Substitutions in an antibody Fv modelled against a DUF3572 family protein

The target is a DUF3572 family protein from Sphingomonadales, or possibly one domain of it: MDPILALRALTEILSDETMRGRFLDLTGYDPATLRARAGEPDVANAVASFLNGHEPDLLAIARALDVKPEALAR

The starting design is an antibody Fv: VH: QVQLQQPGSELVRPGASVKLSCKASGYNSDFPNTHWVKQRPGQGLEWIGNILELLAYANYNEKFKRKATLTVDTSSNTAYMELSSLTSEDSAVYFCTVRKFEYWGQGTSVTVSS VL: DVVMTQTPLSLPVSLGDQASISCRSSQSVLSDYGENLLHWYLQKPGQSPKLLIYKASNRASGVPDRFSGSGSGTDFTLKISRVEAEDLGVYFCSQSDYRPITFGGGTKLEIK

Computed backbone of the complex, before any changes:
């Protein structure tokens, strides 16, 4: 996933209380780690894996970013 | 008891820039997300964009991406919006709001006058 | 952008009347989670907007039960069962399913 696109997606995920909770629970990240490392490839991979794992999340983020879901799933 | 403090008014000249502040108090979250909204007199509301403090990353309404710059200062719990190249069309009240538009500042009235 | 169209633009009432305000979106705001991401606000003169209803039908904290929201997809309604003086002002709808977040043009609730 493009690093800038991943950062945009992460921002939308963390902006929604419910999706944020699922993301943090599934990835094990804490806020301090995300603040320090959000632009790193490891976080981008975690975002992609999170969205690939639940289609409603993928589609919601694609709508919020005005991108095709395929751009987030890869 | 979340409160958002905004300056009441700003008088600025055409072509100048202005930086508006939004200071939060009573808001203890690792995920402050500040939205900015424009309202011209007697008109509706326009979403400018938002900034997530954790990542210091801003999303913009395309209409405002060349007009507004959103920033945050985590040490002072203050979000900022800078408006550039001001024209009379920028004369409006600008609100900040958090928690999915649940809490609003009282707005800053910007008047662009030559 | 998703266009939010409110009707009427002005709604004159007497105190105690029922009021009904319509909001229509240019495309469905029913999310992939089955939630209508449609919200209602009241702005009184000289004040900031105040959230009344979120996700089409949920009253925000402290909002009296004379306010109710209904609808799904593209057609939404805000009802006030008995208008009080404190209810006067401009009502806005908004959608948050798509970016940019967009607002309706407003409906002014005012005394006849």

The site is mostly helical. The heavy chain (HC) faces the stretch from Leu7 to Arg35, and the light chain (LC) mainly faces Pro56 to Ala64. Binder residues are marked HC or LC and numbered sequentially along each chain; unmarked residues belong to the target. All structures and outcomes here are computed, with no affinity measurement behind them.

Trial 1 changes HC Asp30, which rests on Pro31, to Val, and HC Asn59, hydrogen-bonded to Glu12, to Lys. The resulting sequence is predicted to bind far more loosely than the start. The valine only grazes Pro31. The lysine bonds to the Ala64 backbone but lies near Arg8, where repulsion may contribute to the loss.

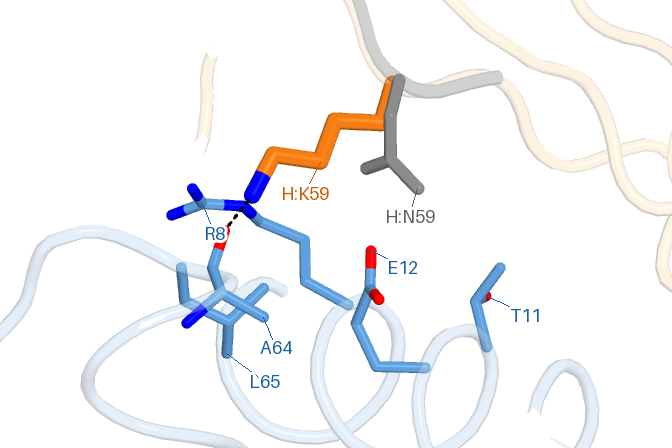
HC Asn59 to Lys near Arg8, Glu12 and Ala64, with the old side chain gray, the new one orange and target residues blue. Each close-up shows one of several predicted models, with close polar atoms joined by dashes; some don't hold up in repeat predictions, and the text doesn't count them.

Trial 2 changes HC Leu54, lying against Pro31 and Arg35, to Thr, and LC Tyr98, against Arg63, to Met. Predicted engagement of the target wanes. The threonine keeps only Pro31 and the methionine hardly reaches Arg63, so thinner packing over both arginines may be responsible.

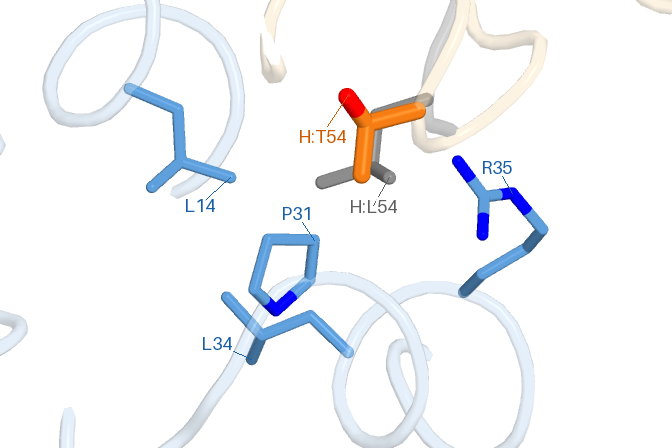
HC Leu54 to Thr beside Pro31 and Arg35.

Trial 3 combines HC Phe31 to Tyr, HC Glu102 to Leu and LC Arg99 to Lys. The phenylalanine sits among Leu14, Arg20, Leu24 and Pro31, the glutamate has no lasting contact, and the arginine pairs with Glu12 and touches Ala64. The prediction classes this mutant as strongly affinity-reducing. No reliable pose emerges, leaving the cause unresolved.

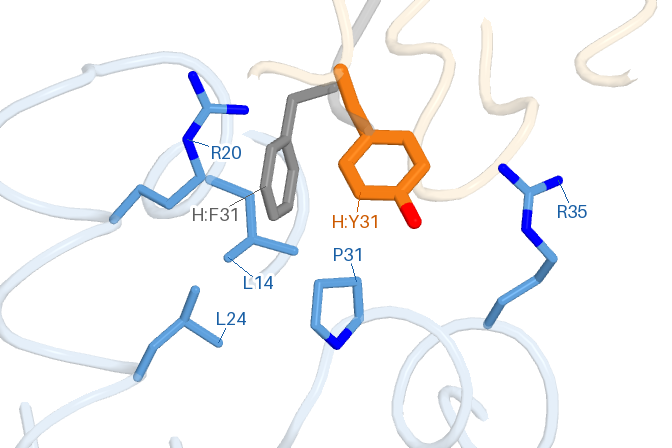
HC Phe31 to Tyr with Leu14, Arg20, Leu24 and Pro31.

Trial 4 changes HC Leu55 and LC Leu30 to Met, and LC Arg99 to Thr. The first covers Leu10, Thr11 and Leu14, the second bonds to Arg63 through its backbone, and the third pairs with Glu12. Predicted affinity is severely compromised. The Fv settles differently, with HC Met55 on Leu7 and Gly39 and both new LC residues disengaged, suggesting that an anchor has been lost.

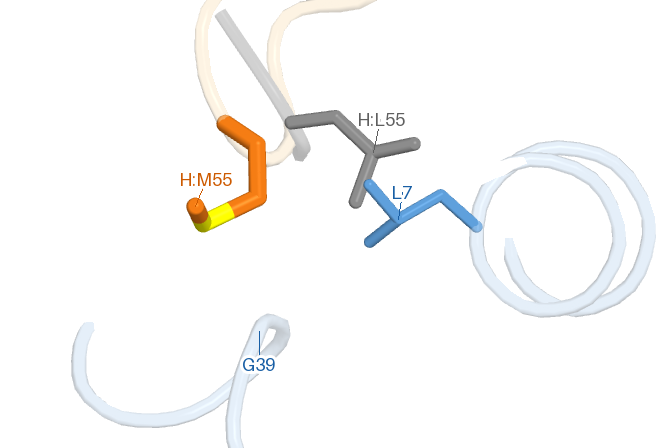
HC Leu55 to Met near Leu7 and Gly39, with the old binder overlaid on the new pose.

Trial 5 makes HC Phe31 to Tyr in the Leu14 and Leu24 pocket, HC Asn59 to Gln at Glu12, and HC Arg99 to Lys, where the arginine pairs with Glu17. Predicted affinity stands above that of the start, and all three carry into the running best. Tyrosine and glutamine preserve their predecessors' contacts, the lysine barely meets Glu17, and HC Leu54 gains Leu34. The source of the gain is unclear, but the Glu17 salt bridge appears dispensable, and the tyrosine alone is unlikely to explain trial 3.

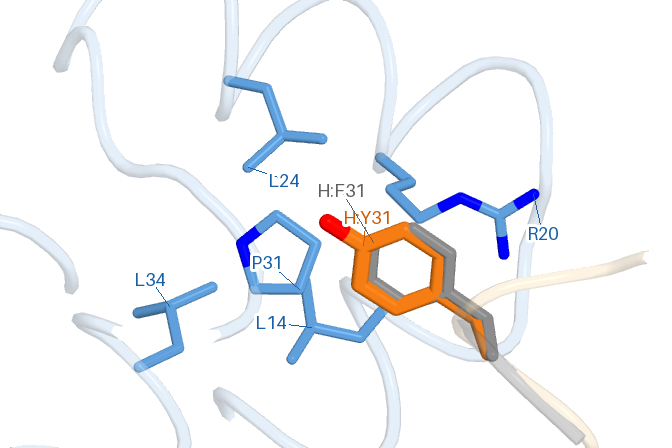
HC Phe31 to Tyr among Leu14, Arg20, Leu24, Pro31 and Leu34.

Trial 6 changes HC Leu52, on Thr11 and Leu14, to Asn, and LC Arg99, the partner of Glu12, to His. This sequence is expected to bind much more loosely, and yields no dependable pose. Asparagine is a poor match for a nonpolar patch and histidine is short and mostly uncharged, so either could be responsible.

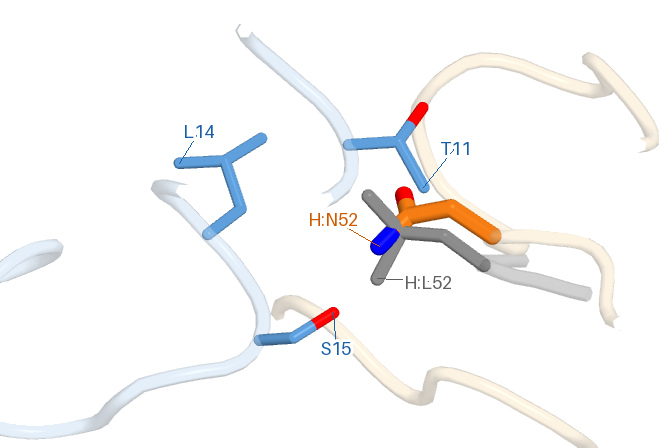
HC Leu52 to Asn with Thr11, Leu14 and Ser15.

Trial 7 changes HC Asn33, hydrogen-bonded to Ser15, to Leu, and LC Asp32, which touches Leu59 and pairs with Arg63, to Pro. Modelled engagement intensifies, and both are kept. The leucine packs against Ser15 and the proline against Pro56, Leu59, Ala60 and Arg63. Nonpolar packing apparently outweighs the polar bonds surrendered, including a salt bridge from HC Lys100 to Asp16.

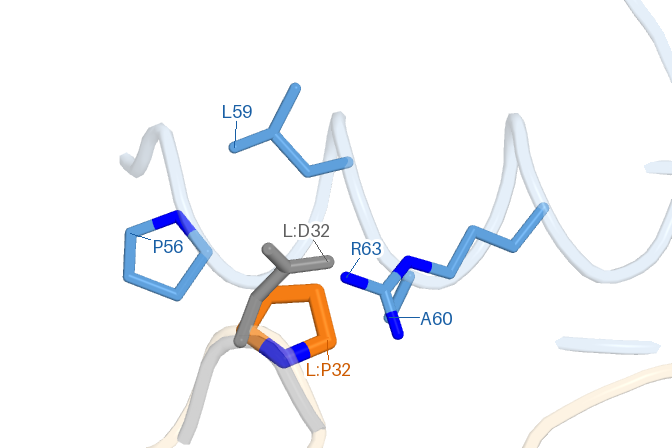
LC Asp32 to Pro beside Pro56, Leu59, Ala60 and Arg63.

Trial 8 changes HC Tyr31, the pocket residue, to Ala, and HC Leu52, over Thr11 and Leu14, to Tyr. The mutant is predicted to be strongly affinity-reducing. The new tyrosine retains that packing, adds Ser15 and bonds to the Leu14 backbone, but the alanine loses hold of the target. The vacated pocket is the likelier cause.

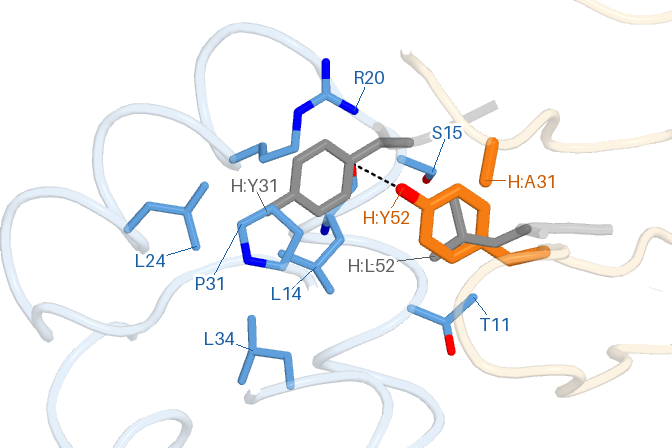
HC Leu52 to Tyr and HC Tyr31 to Ala around Thr11, Leu14, Arg20 and Leu24.

Trial 9 changes HC Tyr31, again in its pocket, to Asp, and HC Gln59, bonded to Glu12, to Lys. Computed affinity is compromised. The aspartate forms a salt bridge with Arg20 and the lysine, unlike in trial 1, with Glu12. These charge pairs seem not to repay the lost aromatic packing.

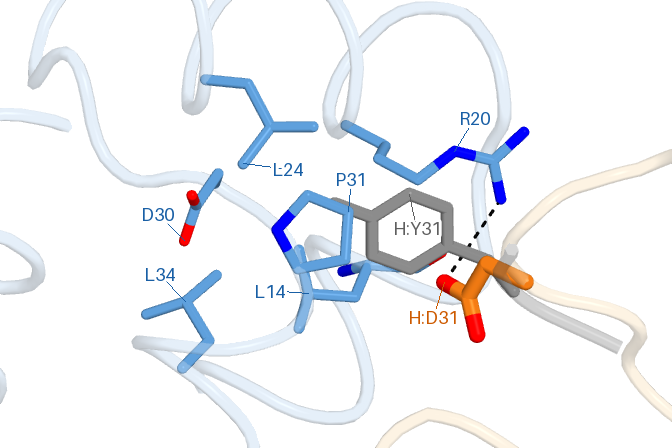
HC Tyr31 to Asp near Leu14, Arg20, Leu24 and Pro31.

Trial 10 changes LC Leu30, whose backbone bonds to Arg63, to Arg, and LC Ser31, which grazes Arg63, to Asp. Predicted affinity is about level with the running best, which is retained. Both contacts persist, as might be expected where the side chains contribute little.

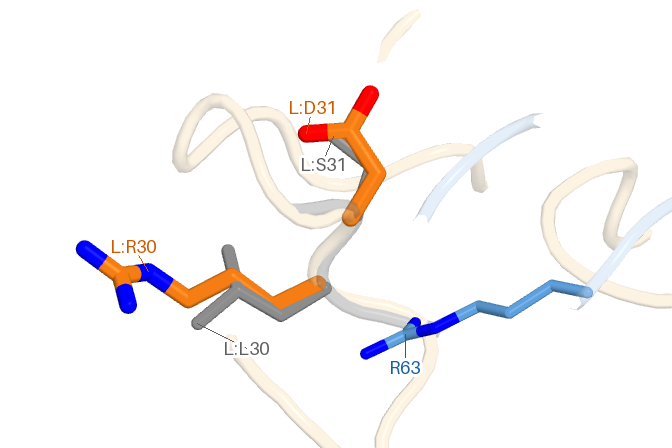
LC Leu30 to Arg and LC Ser31 to Asp beside Arg63.

Trial 11 changes HC Leu54, on Pro31, Leu34 and Arg35, to Val, and LC Tyr98, on Arg63, to Lys. The sequence is predicted to bind about as tightly and is not adopted. The lysine only brushes the target. The valine keeps Pro31 and Arg35, while neighbours take up Leu34 and HC Glu53 pairs with Arg35, perhaps compensating.

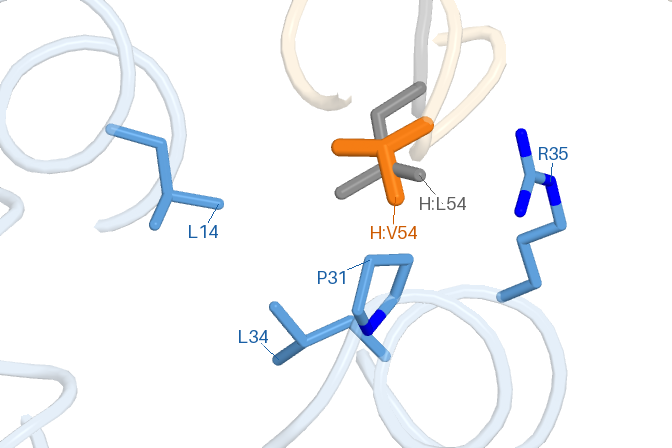
HC Leu54 to Val near Pro31, Leu34 and Arg35.

Trial 12 changes HC Tyr57, across Leu7, Arg8 and Thr11, to Met, and LC Asp97, paired with Arg63, to Glu. Predicted engagement strengthens, and both enter the running best. The methionine keeps Leu7 and Thr11, and the glutamate keeps the salt bridge. The contacts do not explain the gain, although longer, flexible side chains may fit with less strain.

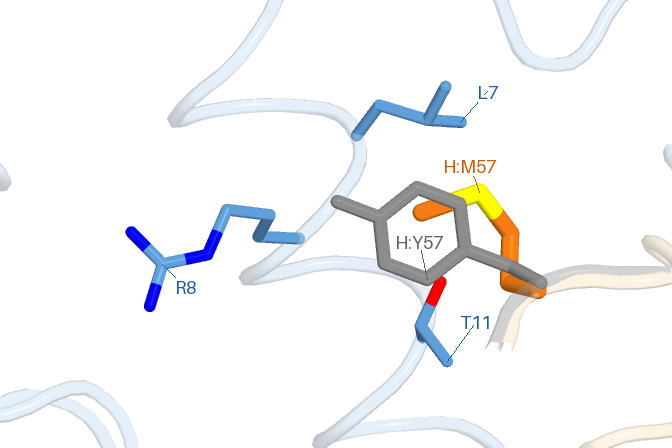
HC Tyr57 to Met beside Leu7, Arg8 and Thr11.

Trial 13 changes HC Leu55, now on Leu10, Leu14 and Ala38, to Phe, and returns LC Glu97, the partner of Arg63, to Asp. The computed classification is affinity-reducing. The salt bridge survives and the ring additionally reaches Leu7, Thr11 and Leu34. Broader contact need not mean better fit: the ring may crowd the site, or the shorter acid may pair less well.

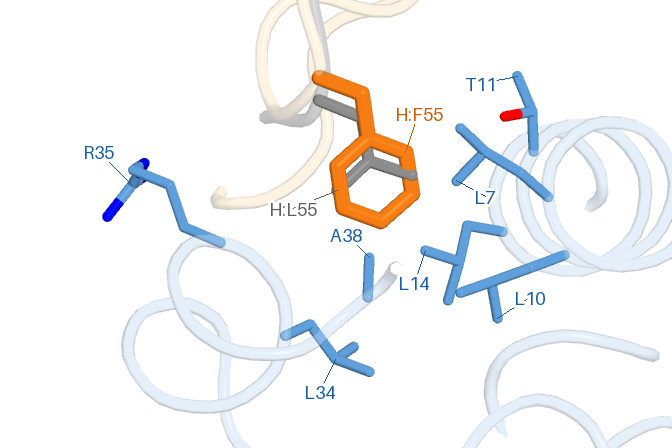
HC Leu55 to Phe among Leu7, Leu10, Leu14, Leu34 and Ala38.

Trial 14 changes the pocket residue HC Tyr31 to Ile, and LC Tyr33, which covers Pro56 and Ala60 and bonds to Asp57, to Lys. Predicted affinity is impaired. The isoleucine misses Leu14 and Leu24, while the lysine pairs with Asp57 but approaches Arg22. Incomplete filling and charge repulsion are both plausible causes.

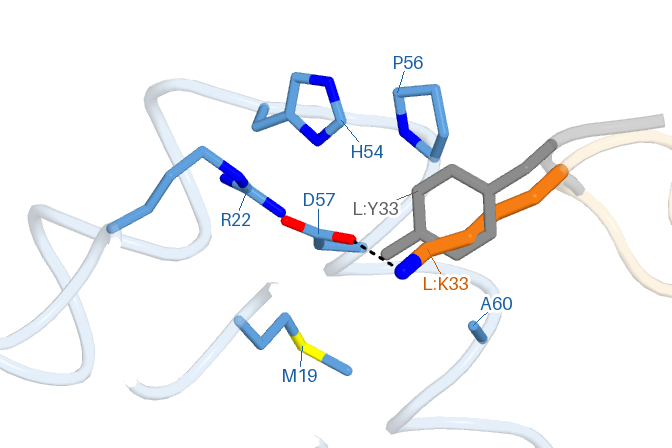
LC Tyr33 to Lys near Arg22, Pro56, Asp57 and Ala60.

Trial 15 changes HC Leu54, on Pro31, Leu34 and Arg35, to Phe, and HC Leu55, on Leu10, Leu14 and Ala38, to Met. Modelled affinity falls below that of the running best. Both widen their contacts, but as the phenylalanine reaches Leu14, HC Tyr31 loses Leu14 and Leu24. The added bulk seems to displace the pocket ring.

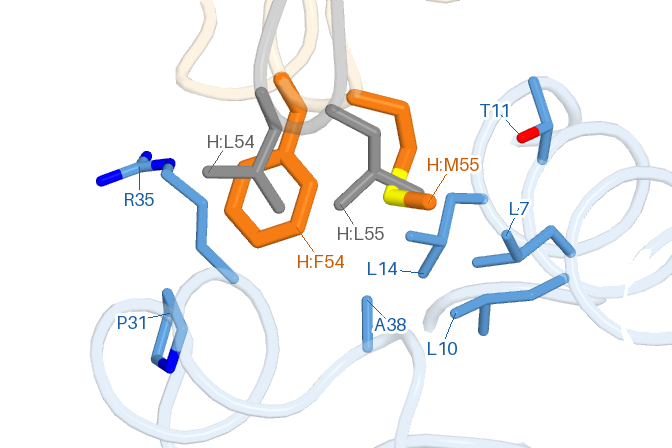
HC Leu54 to Phe and HC Leu55 to Met around Leu10, Leu14, Pro31 and Arg35.

Trial 16 returns HC Tyr31 to Phe in the pocket and changes LC Pro32, against the helix from Pro56 to Arg63, to Phe. Predicted tightness is essentially unchanged, and the running best stays. Each ring reproduces its predecessor's contacts, suggesting that neither the hydroxyl nor the proline's rigidity is essential.

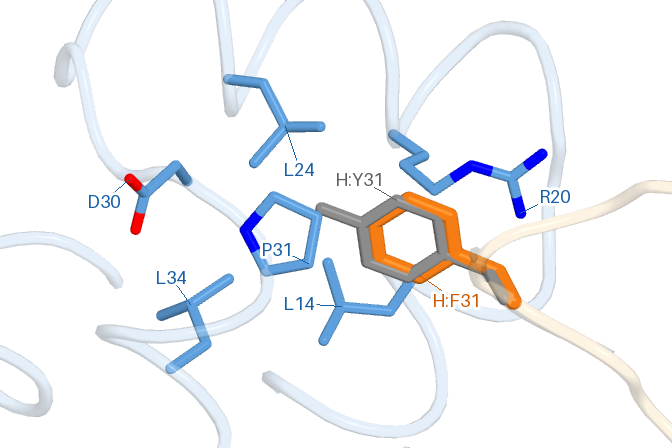
HC Tyr31 to Phe among Leu14, Arg20, Leu24 and Pro31.

Trial 17 changes HC Leu52, on Thr11 and Leu14, to Arg, and LC Tyr98, on Arg63, to Lys. Predicted engagement wanes sharply, with no trustworthy pose. Since that lysine is tolerated in trial 11, a bulky charge forced against Leu14 is the main suspect.

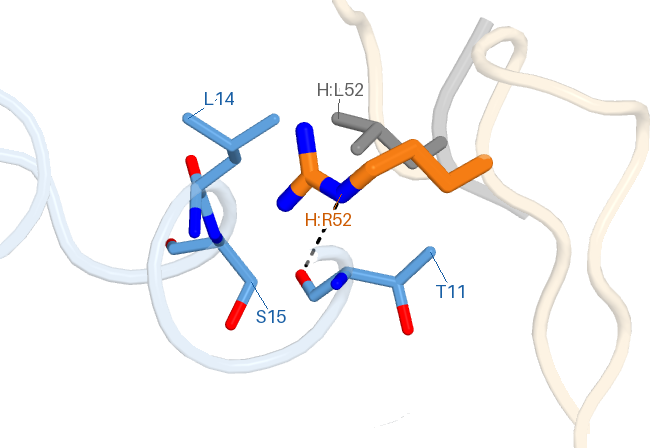
HC Leu52 to Arg with Thr11, Leu14 and Ser15.

Trial 18 changes HC Tyr31, in the pocket, to Met, and HC Leu55, on Leu10, Leu14 and Ala38, to Val. The mutant is modelled as strongly affinity-reducing. The methionine merely skims Arg20, and the valine holds Leu14 and Leu34 but gives up Leu10 and Ala38, probably leaving the nonpolar surface underfilled.

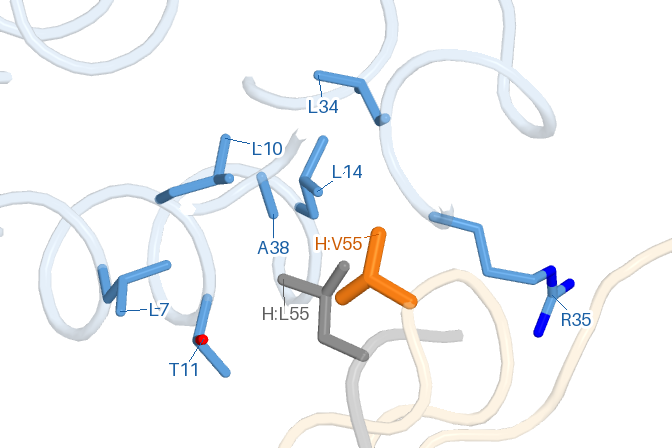
HC Leu55 to Val near Leu10, Leu14, Leu34 and Ala38.

The best design overall is that of trial 12, with a confidently modelled interface and predicted binding far stronger than the start. It carries HC Tyr31, Leu33, Met57, Gln59 and Lys99, together with LC Pro32 and Glu97.

Its sequence is: VH: QVQLQQPGSELVRPGASVKLSCKASGYNSDYPLTHWVKQRPGQGLEWIGNILELLAMAQYNEKFKRKATLTVDTSSNTAYMELSSLTSEDSAVYFCTVKKFEYWGQGTSVTVSS VL: DVVMTQTPLSLPVSLGDQASISCRSSQSVLSPYGENLLHWYLQKPGQSPKLLIYKASNRASGVPDRFSGSGSGTDFTLKISRVEAEDLGVYFCSQSEYRPITFGGGTKLEIK

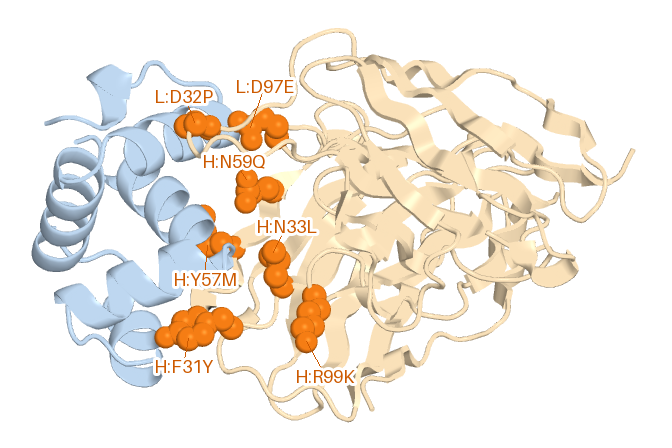
The final complex, with the target pale blue, the binder pale orange and side chains that differ from the start as orange spheres.

Because substitutions always come in groups, preferences at single positions remain inferences. The predictions favor an aromatic ring, Tyr or Phe, at HC 31, and leucines at HC 52 and 55, all converging on Leu14. Around them, they favor a modest aliphatic residue at HC 54, Leu at HC 33, Met at HC 57 and Gln at HC 59. On the light chain they favor Pro or Phe at LC 32, Tyr at LC 33, an acid at LC 97 facing Arg63, and Arg at LC 99 facing Glu12; every variant lacking that arginine fares far worse. They disfavor a nonaromatic residue at HC 31, polar or charged residues at HC 52, extra bulk at HC 54 and 55, and lysines close to Arg8 or Arg22.